# Side-chain edits in a minibinder for C1q-related factor

The target was the C1q domain of human C1q-related factor.

Target sequence: TTVPRVAFYAGLKNPHEGYEVLKFDDVVTNLGNNYDAASGKFTCNIPGTYFFTYHVLMRGGDGTSMWADLCKNGQVRASAIAQDADQNYDYASNSVILHLDAGDEVFIKLDGGKAHGGNSNKYSTFSGFIIYSD

Starting binder sequence: SSEAAKRAKFERIMDDFLRKFRRFARQAEAAGQTREEIAEILRQRAEPSRQVLERLGLDAEEGMRRIMALIEELLQ

Computed backbone of the complex, before any changes:
């Protein structure tokens, strides 16, 4: 019996702002080749139960916020906030367990604010793996 | 800081939150999400918003009332 080999881990090199999909472009792990750095999306090939987690470092201005949403097929399944109210950087992070069918897409989308680019430092990350196949 | 400075900061932060929440609601509805689905997401945002206001020593009770009022208006 072969355990499915589906897992990815990617950092964010380039900054993002506004209302867009975060394209985690510093790909470190991509078992199964289901994460696409160009789109920033994980696309399910093997139906099953998956774990996802993300951490997005805010680049802010005083009094602003950054919202980062985890989406499945464009529907928000988890939200997180970072707030720059005292001139400090903050993180928006959350984790989920989701059932996916083949073709389902999972991605992180900004809903306002600025995400810090970290070059190769992995300040912001998006990761996931299959727990159980169907 | 003065009471006037605290109030100004509260209003700026709340304006930022509510503007983003209203925009989110409009975009989600246009994309076909139901008002009930949208309200659930906004309720999930309410607690992080409370924590921000509390951390800053601002009027979290009033902040939460404004967020809940937005959600109630959406569901009418």
């Amino acid at each position: 019996t072969t355990v499915p080999r589906v897992a990815f881990y990617a950092g964010l090199k380039n900054p993002h702002e506004g209302y867009e999909v975060l394209k985690f472009d510093d790909v470190v792990t991509n078992l199964g080749n289901n994460y696409d750095a160009a789109s920033g999306k994980f696309t399910c090939n093997i139906p099953g139960t998956y774990f996802f987690t993300y951490h997005v470092l805010m680049r802010g201005g005083d009094g602003t916020s950054m919202w980062a949403d985890l989406c499945k097929n464009g529907q928000v399944r988890a939200s997180a906030i970072a707030q720059d109210a005292d001139q400090n950087y903050d993180y928006a992070s959350n984790s989920v367990i989701l059932h996916l069918d083949a073709g389902d897409e999972v991605f992180i989308k900004l809903d306002g604010g600025k995400a810090h680019g970290g070059n190769s430092n992995k300040y912001s990350t998006f990761s996931g793996f299959i727990i159980y196949s169907d | 800081s003065s009471e006037a400075a605290k109030r100004a900061k509260f209003e700026r932060i709340m304006d930022d939150f509510l503007r983003k929440f209203r925009r989110f609601a409009r975009q989600a509805e246009a994309a076909g999400q139901t008002r009930e689905e949208i309200a659930e997401i906004l309720r999930q945002r309410a607690e992080p918003s409370r924590q921000v206001l509390e951390r800053l020593g601002l009027d979290a009770e009033e902040g939460m009332r404004r967020i809940m009022a937005l959600i109630e208006e959406l569901l009418q």

Every structure and binding outcome came from a computed prediction of the interface, not from measurement.

## The binder's helices and connecting loop

The first trial made E37D, shortening an acidic side chain in helix 2. The starting binder, which served as the parent, could not be placed reliably on the target, so its contacts were unknown. For the binder carrying E37D, predicted association was on par with the parent, and the edit was not kept. D37 formed no consistent target contact, which may explain the lack of effect.

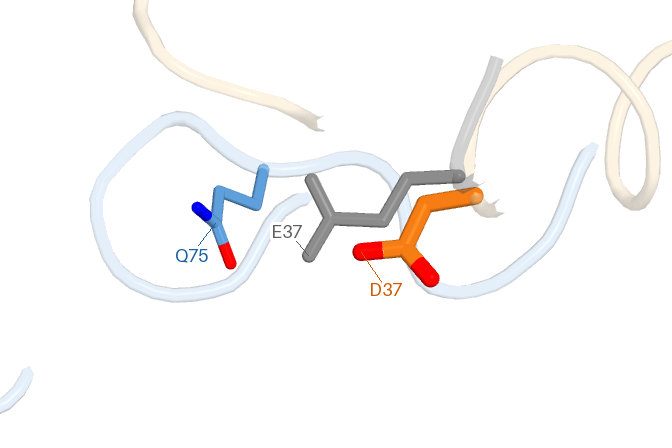
E37D near target Q75, with the old side chain in gray, the new one in orange and the target residue in blue. Dashes in these pictures mark polar contacts in a single prediction; the discussion ignores those that don't recur across predictions.

K20M removed a positive charge from helix 1, at a lysine with no assignable partner. As a result, predicted affinity was lost. The variant also lacked a reliable placement, leaving no contacts to explain the loss.

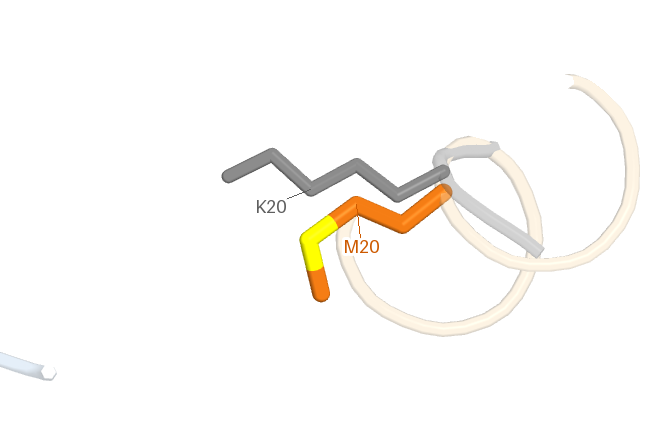
K20M, with the old binder superimposed on the new pose and no target residue near enough to draw.

K9Y and F17R swapped charged and aromatic character at two helix 1 positions whose contacts were likewise undefined. Where these edits were made, modelled affinity slipped. The binding mode remained uncertain, and neither edit could be singled out.

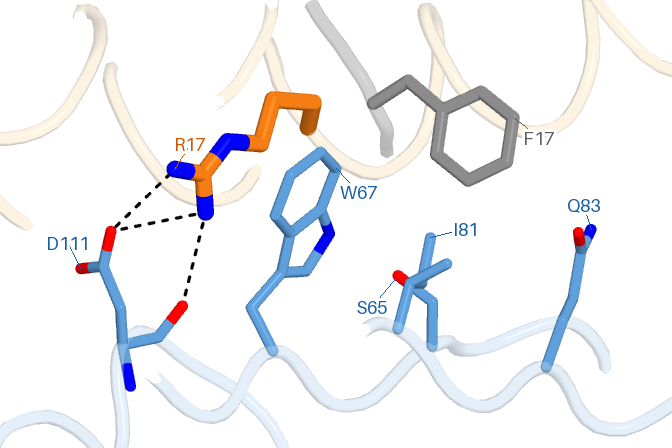
F17R with target S65, W67, I81, Q83 and D111.

Q33N shortened an amide side chain in the binder's loop, again with no known partner. Predicted association matched that of the parent, which was retained. This conservative edit left the binder's position unresolved.

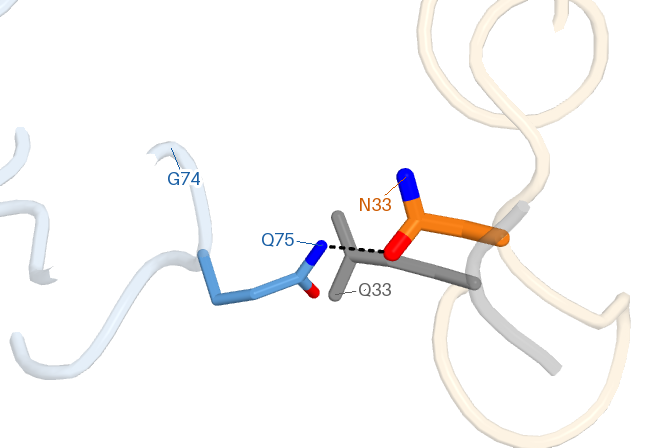
Q33N with target G74 and Q75.

## Helix 2 and the target surface opposite

L56Y replaced a helix 2 leucine of undefined contacts with tyrosine. The edit brought a gain in predicted affinity, and the variant became the parent. The binder now had a defined position, with Y56 lying against target Q83, A85 and D86 and hydrogen bonding to the backbone of Q83 and A85. Tyrosine probably suited this junction of strand and loop because it offers both a ring for packing and a hydroxyl for exposed backbone groups.

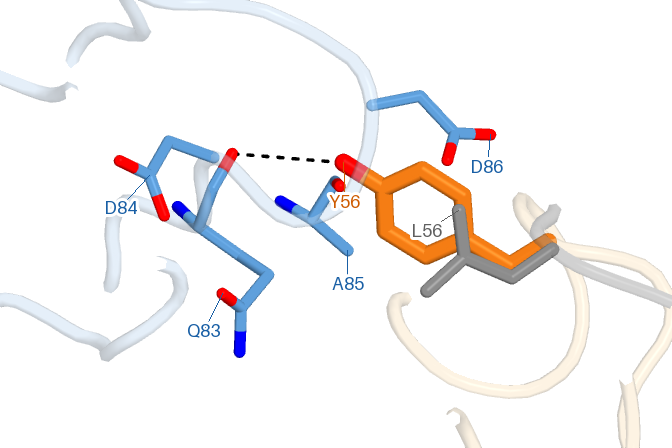
L56Y with target Q83, D84, A85 and D86.

R55V removed the neighboring arginine, which formed a salt bridge with target D90. With this edit, computed affinity fell. The binder could no longer be placed reliably, suggesting that the charge pair, which valine cannot form, helped to locate this end of helix 2.

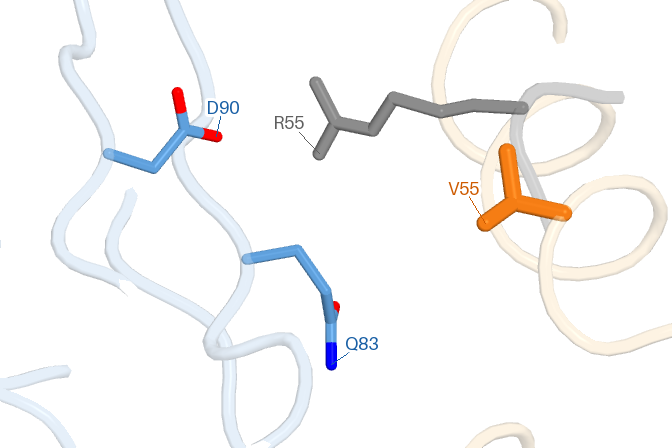
R55V with target Q83 and D90.

P48A replaced a proline within helix 2 that only grazed target I81. For this variant, predicted association was favored over the parent, and the edit was carried forward. A48 made similarly little contact with target I81, but binder Q33 gained packing against target Q75 and a hydrogen bond to the backbone of target V76. Proline interrupts helical hydrogen bonding, so alanine may have regularized the helix and seated the preceding loop better.

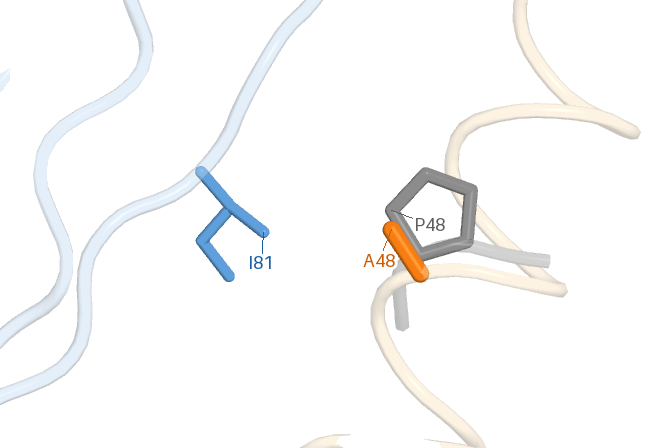
P48A with target I81.

R45W replaced an arginine that rested on target W67, formed salt bridges with target D69 and D111, and hydrogen bonded to target S79. The result was a large loss of predicted affinity. No dependable binding mode remained. Tryptophan offers a broad surface but no positive charge, and probably could not satisfy this acidic patch.

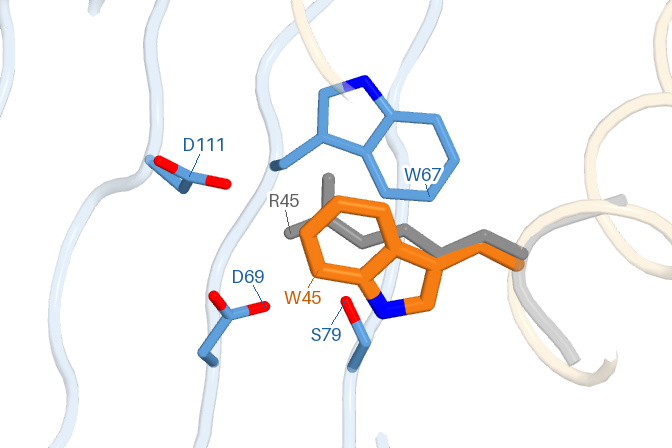
R45W superimposed on the parent's pose, with target W67, D69, S79 and D111.

V52F enlarged a valine that lay against target Q83. Where this edit was made, expected affinity declined. F52 reached target Q83 and A85, while binder K9 gained contacts with target A85 and binder R12 paired with target D62. However, binder Y56 lost its hydrogen bond to the backbone of target Q83. The larger ring may have disturbed the tyrosine one helical turn away, at a cost the added contacts did not repay.

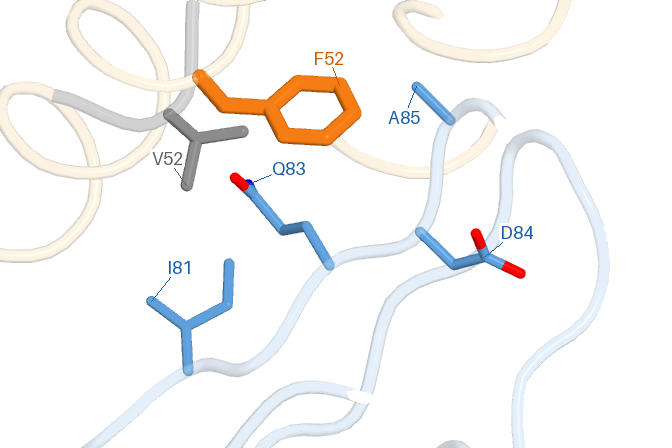
V52F with target I81, Q83, D84 and A85.

## Helix 1 near target Y19 and W67

R23M replaced a helix 1 arginine that leaned on target Y19. Predicted association was disfavored relative to the parent. M23 kept that contact, and binder K9, I13 and Q27 gained others. Meanwhile, binder K20 lost a hydrogen bond to target S65, and binder F24 and Q33 each lost an interaction with target V76. The cost may therefore have come from a shift in the wider interface.

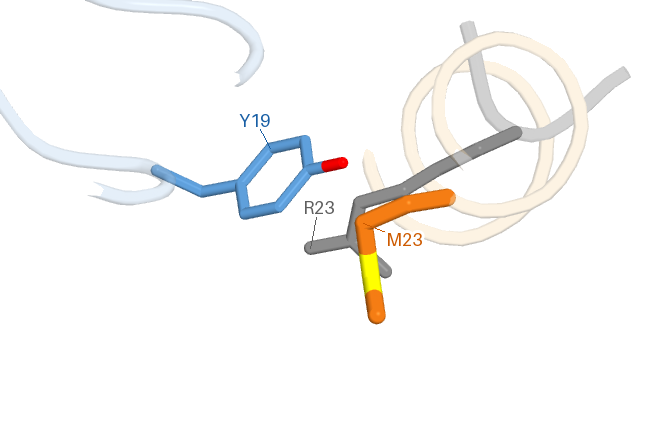
R23M with target Y19.

The next trial combined F17W and Q27E. Binder F17 had been nestled against target S65, W67 and I81, whereas Q27 had no stable partner. Predicted affinity was gained, and both edits entered the parent. W17 packed against target W67, I81 and Q83 and hydrogen bonded to Q83, while E27 remained unengaged. Binder K9, I13 and I41 gained contacts with target A85, Q83 and R77, respectively, and binder D16 lost one with target T64. Tryptophan's larger ring and NH donor offer a plausible explanation, but the edits were not tested separately.

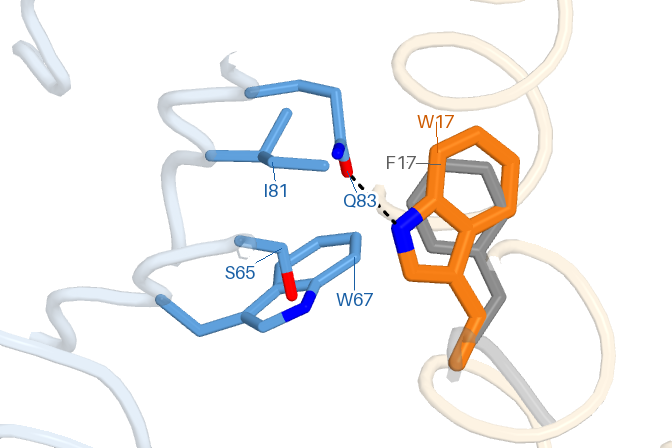
F17W with target S65, W67, I81 and Q83.

## Contact faces and margins of both helices

R43Y replaced a helix 2 arginine that had no persistent target contact. With this edit, modelled affinity climbed, and the variant became the parent. Y43 did not engage the target either. Binder V52 lost its packing against target I81, and binder Y56 lost a hydrogen bond to target D86, so the contacts did not explain the gain.

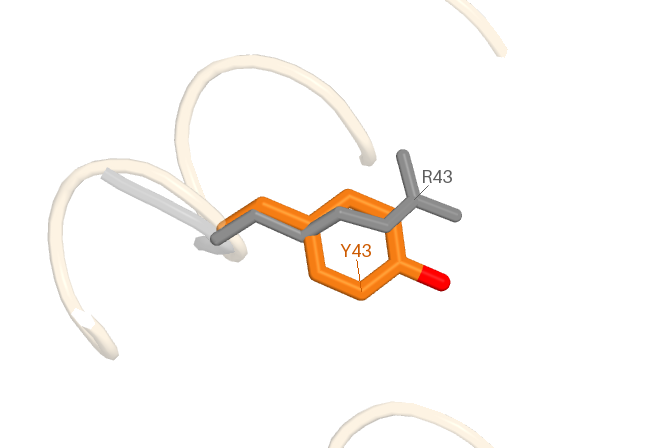
R43Y, with no target residue near enough to draw.

R23I and R55L replaced two arginines, the first resting on target Y19 and the second paired with target D90. For the binder carrying both, predicted association was strongly disfavored relative to the parent. Its placement became uncertain. The two effects could not be separated, but the result agreed with R23M and R55V, suggesting that hydrophobic side chains were poor substitutes for these arginines.

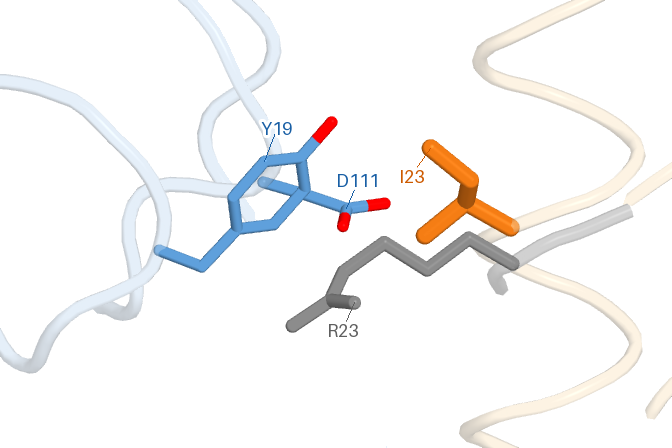
R23I with target Y19 and D111.

D16P and I41E altered an aspartate that hydrogen bonded to target S65 and an isoleucine that sat against target V76 and R77. Together they caused a large loss of predicted affinity. The complex no longer had a well-defined arrangement. Proline may have distorted helix 1, and glutamate may have put a charge where nonpolar packing was needed; either could have contributed.

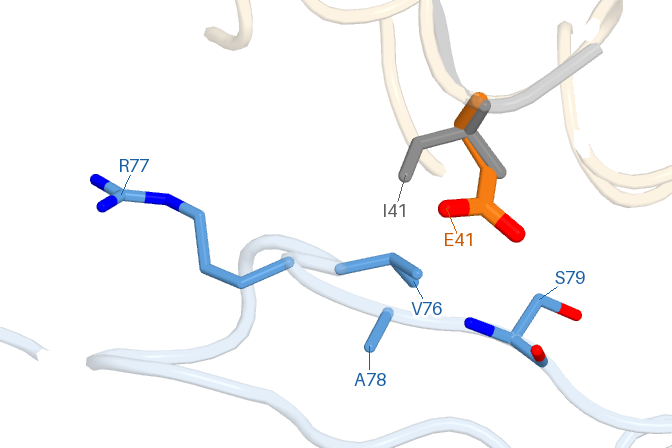
I41E superimposed on the parent's pose, with target V76, R77, A78 and S79.

A30E added a negative charge near the end of helix 1, where alanine made no lasting target contact. Computed affinity was preserved, and the parent stayed unchanged. E30 found no partner, consistent with a tolerant position outside the contact surface.

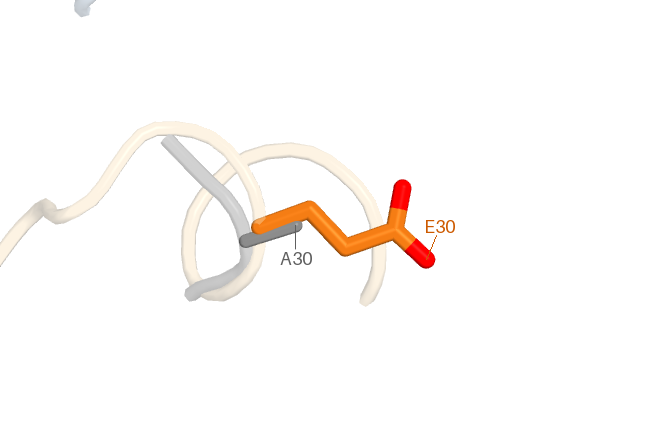
A30E, with no target residue near enough to draw.

K20G removed a side chain that hydrogen bonded to target S65, including its backbone, and lay against target W67 and G112. Predicted association was favored over the parent, and the edit was kept. G20 only brushed target D111, and binder D16 lost its hydrogen bond to target S65, but binder W17 gained one to that serine. Binder K9 also formed a salt bridge with target D62, and binder I13 reached target G63. Removing bulk may have let helix 1 settle more favorably. That reading fits the earlier K20M, which retained a long side chain and brought no benefit, although in a different parent.

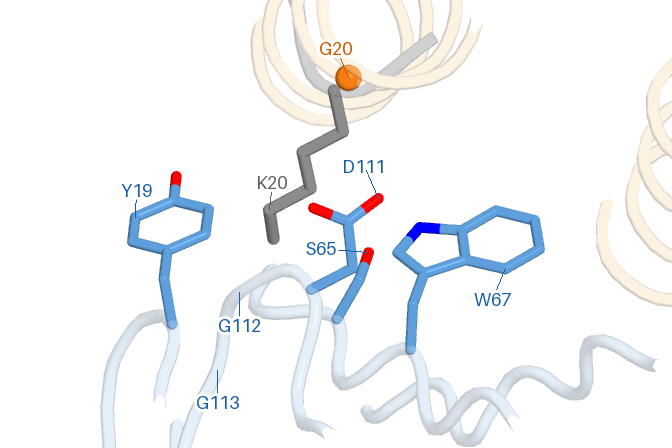
K20G with target Y19, S65, W67, D111, G112 and G113.

E37A and Q44A trimmed two helix 2 residues: E37 had marginal contact with target R77, and Q44 hydrogen bonded to the backbone of target S79. As a result of the pair, predicted affinity was lost. Neither alanine held a target contact, and binder W17 lost its packing against target W67, although the backbone of binder G32 gained a hydrogen bond to target Q75. Loss of the glutamine's bond was a likely cause, but no variant isolated it.

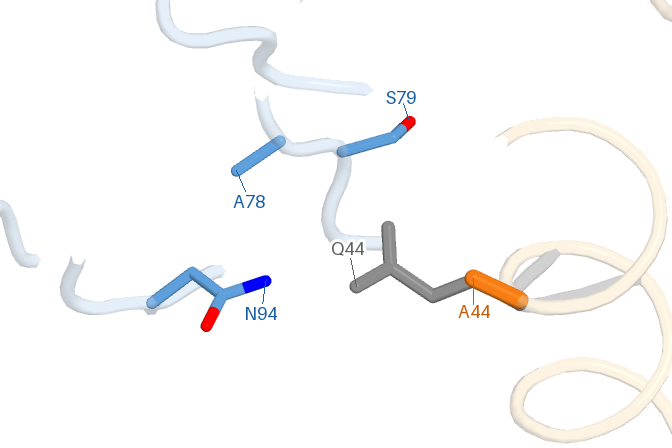
Q44A with target A78, S79 and N94.

I13M replaced a branched helix 1 side chain that touched target G63 and Q83. Where this edit was made, modelled affinity slipped. M13 retained only the contact with target Q83, and binder E27 came close to the similarly charged target D111. Poorer packing and charge repulsion may both have contributed.

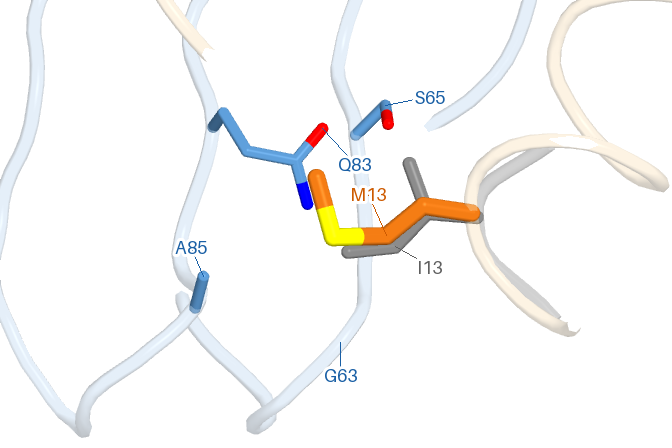
I13M with target G63, S65, Q83 and A85.

## The interface as a whole

The best design was the parent established by K20G, carrying F17W, K20G, Q27E, R43Y, P48A and L56Y. Its predicted binding was far better than that of the starting binder, and its interface was modelled with confidence.

Final binder sequence: SSEAAKRAKFERIMDDWLRGFRRFAREAEAAGQTREEIAEILYQRAEASRQVLERYGLDAEEGMRRIMALIEELLQ

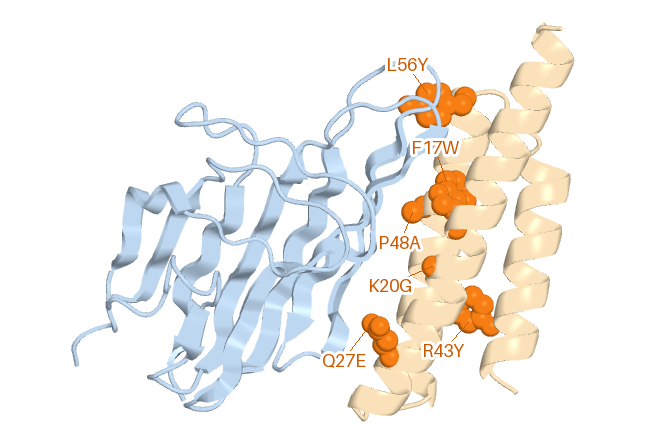
The final complex, with the target in pale blue, the binder in pale orange and side chains that differ from the start as orange spheres.

The predictions favored aromatic side chains that both pack and hydrogen bond: tyrosine at binder position 56, against target Q83 to D86, and tryptophan at 17 (introduced together with Q27E), among target S65, W67, I81 and Q83. They also favored arginine at binder positions 23, 45 and 55. In the final model, R23 and R45 rested on target Y19 and W67, respectively, and both paired with target D111, while R55 paired with target D90. Binder K9 added a salt bridge to target D62.

Around these anchors, the favored binder kept branched nonpolar residues at 13, 41 and 52, and glutamines at 33 and 44 that bonded to the target backbone. Binder F21 and F24 covered target W67 and V76 but were never varied. Glycine was preferred at binder position 20, and alanine over proline at 48. The predictions argued against hydrophobic replacements for the interface arginines, a bulky ring at 52 and methionine at 13 or 20. On the weaker evidence of paired edits, they also discouraged proline at 16, a charge at 17 or 41, and loss of the glutamine at 44.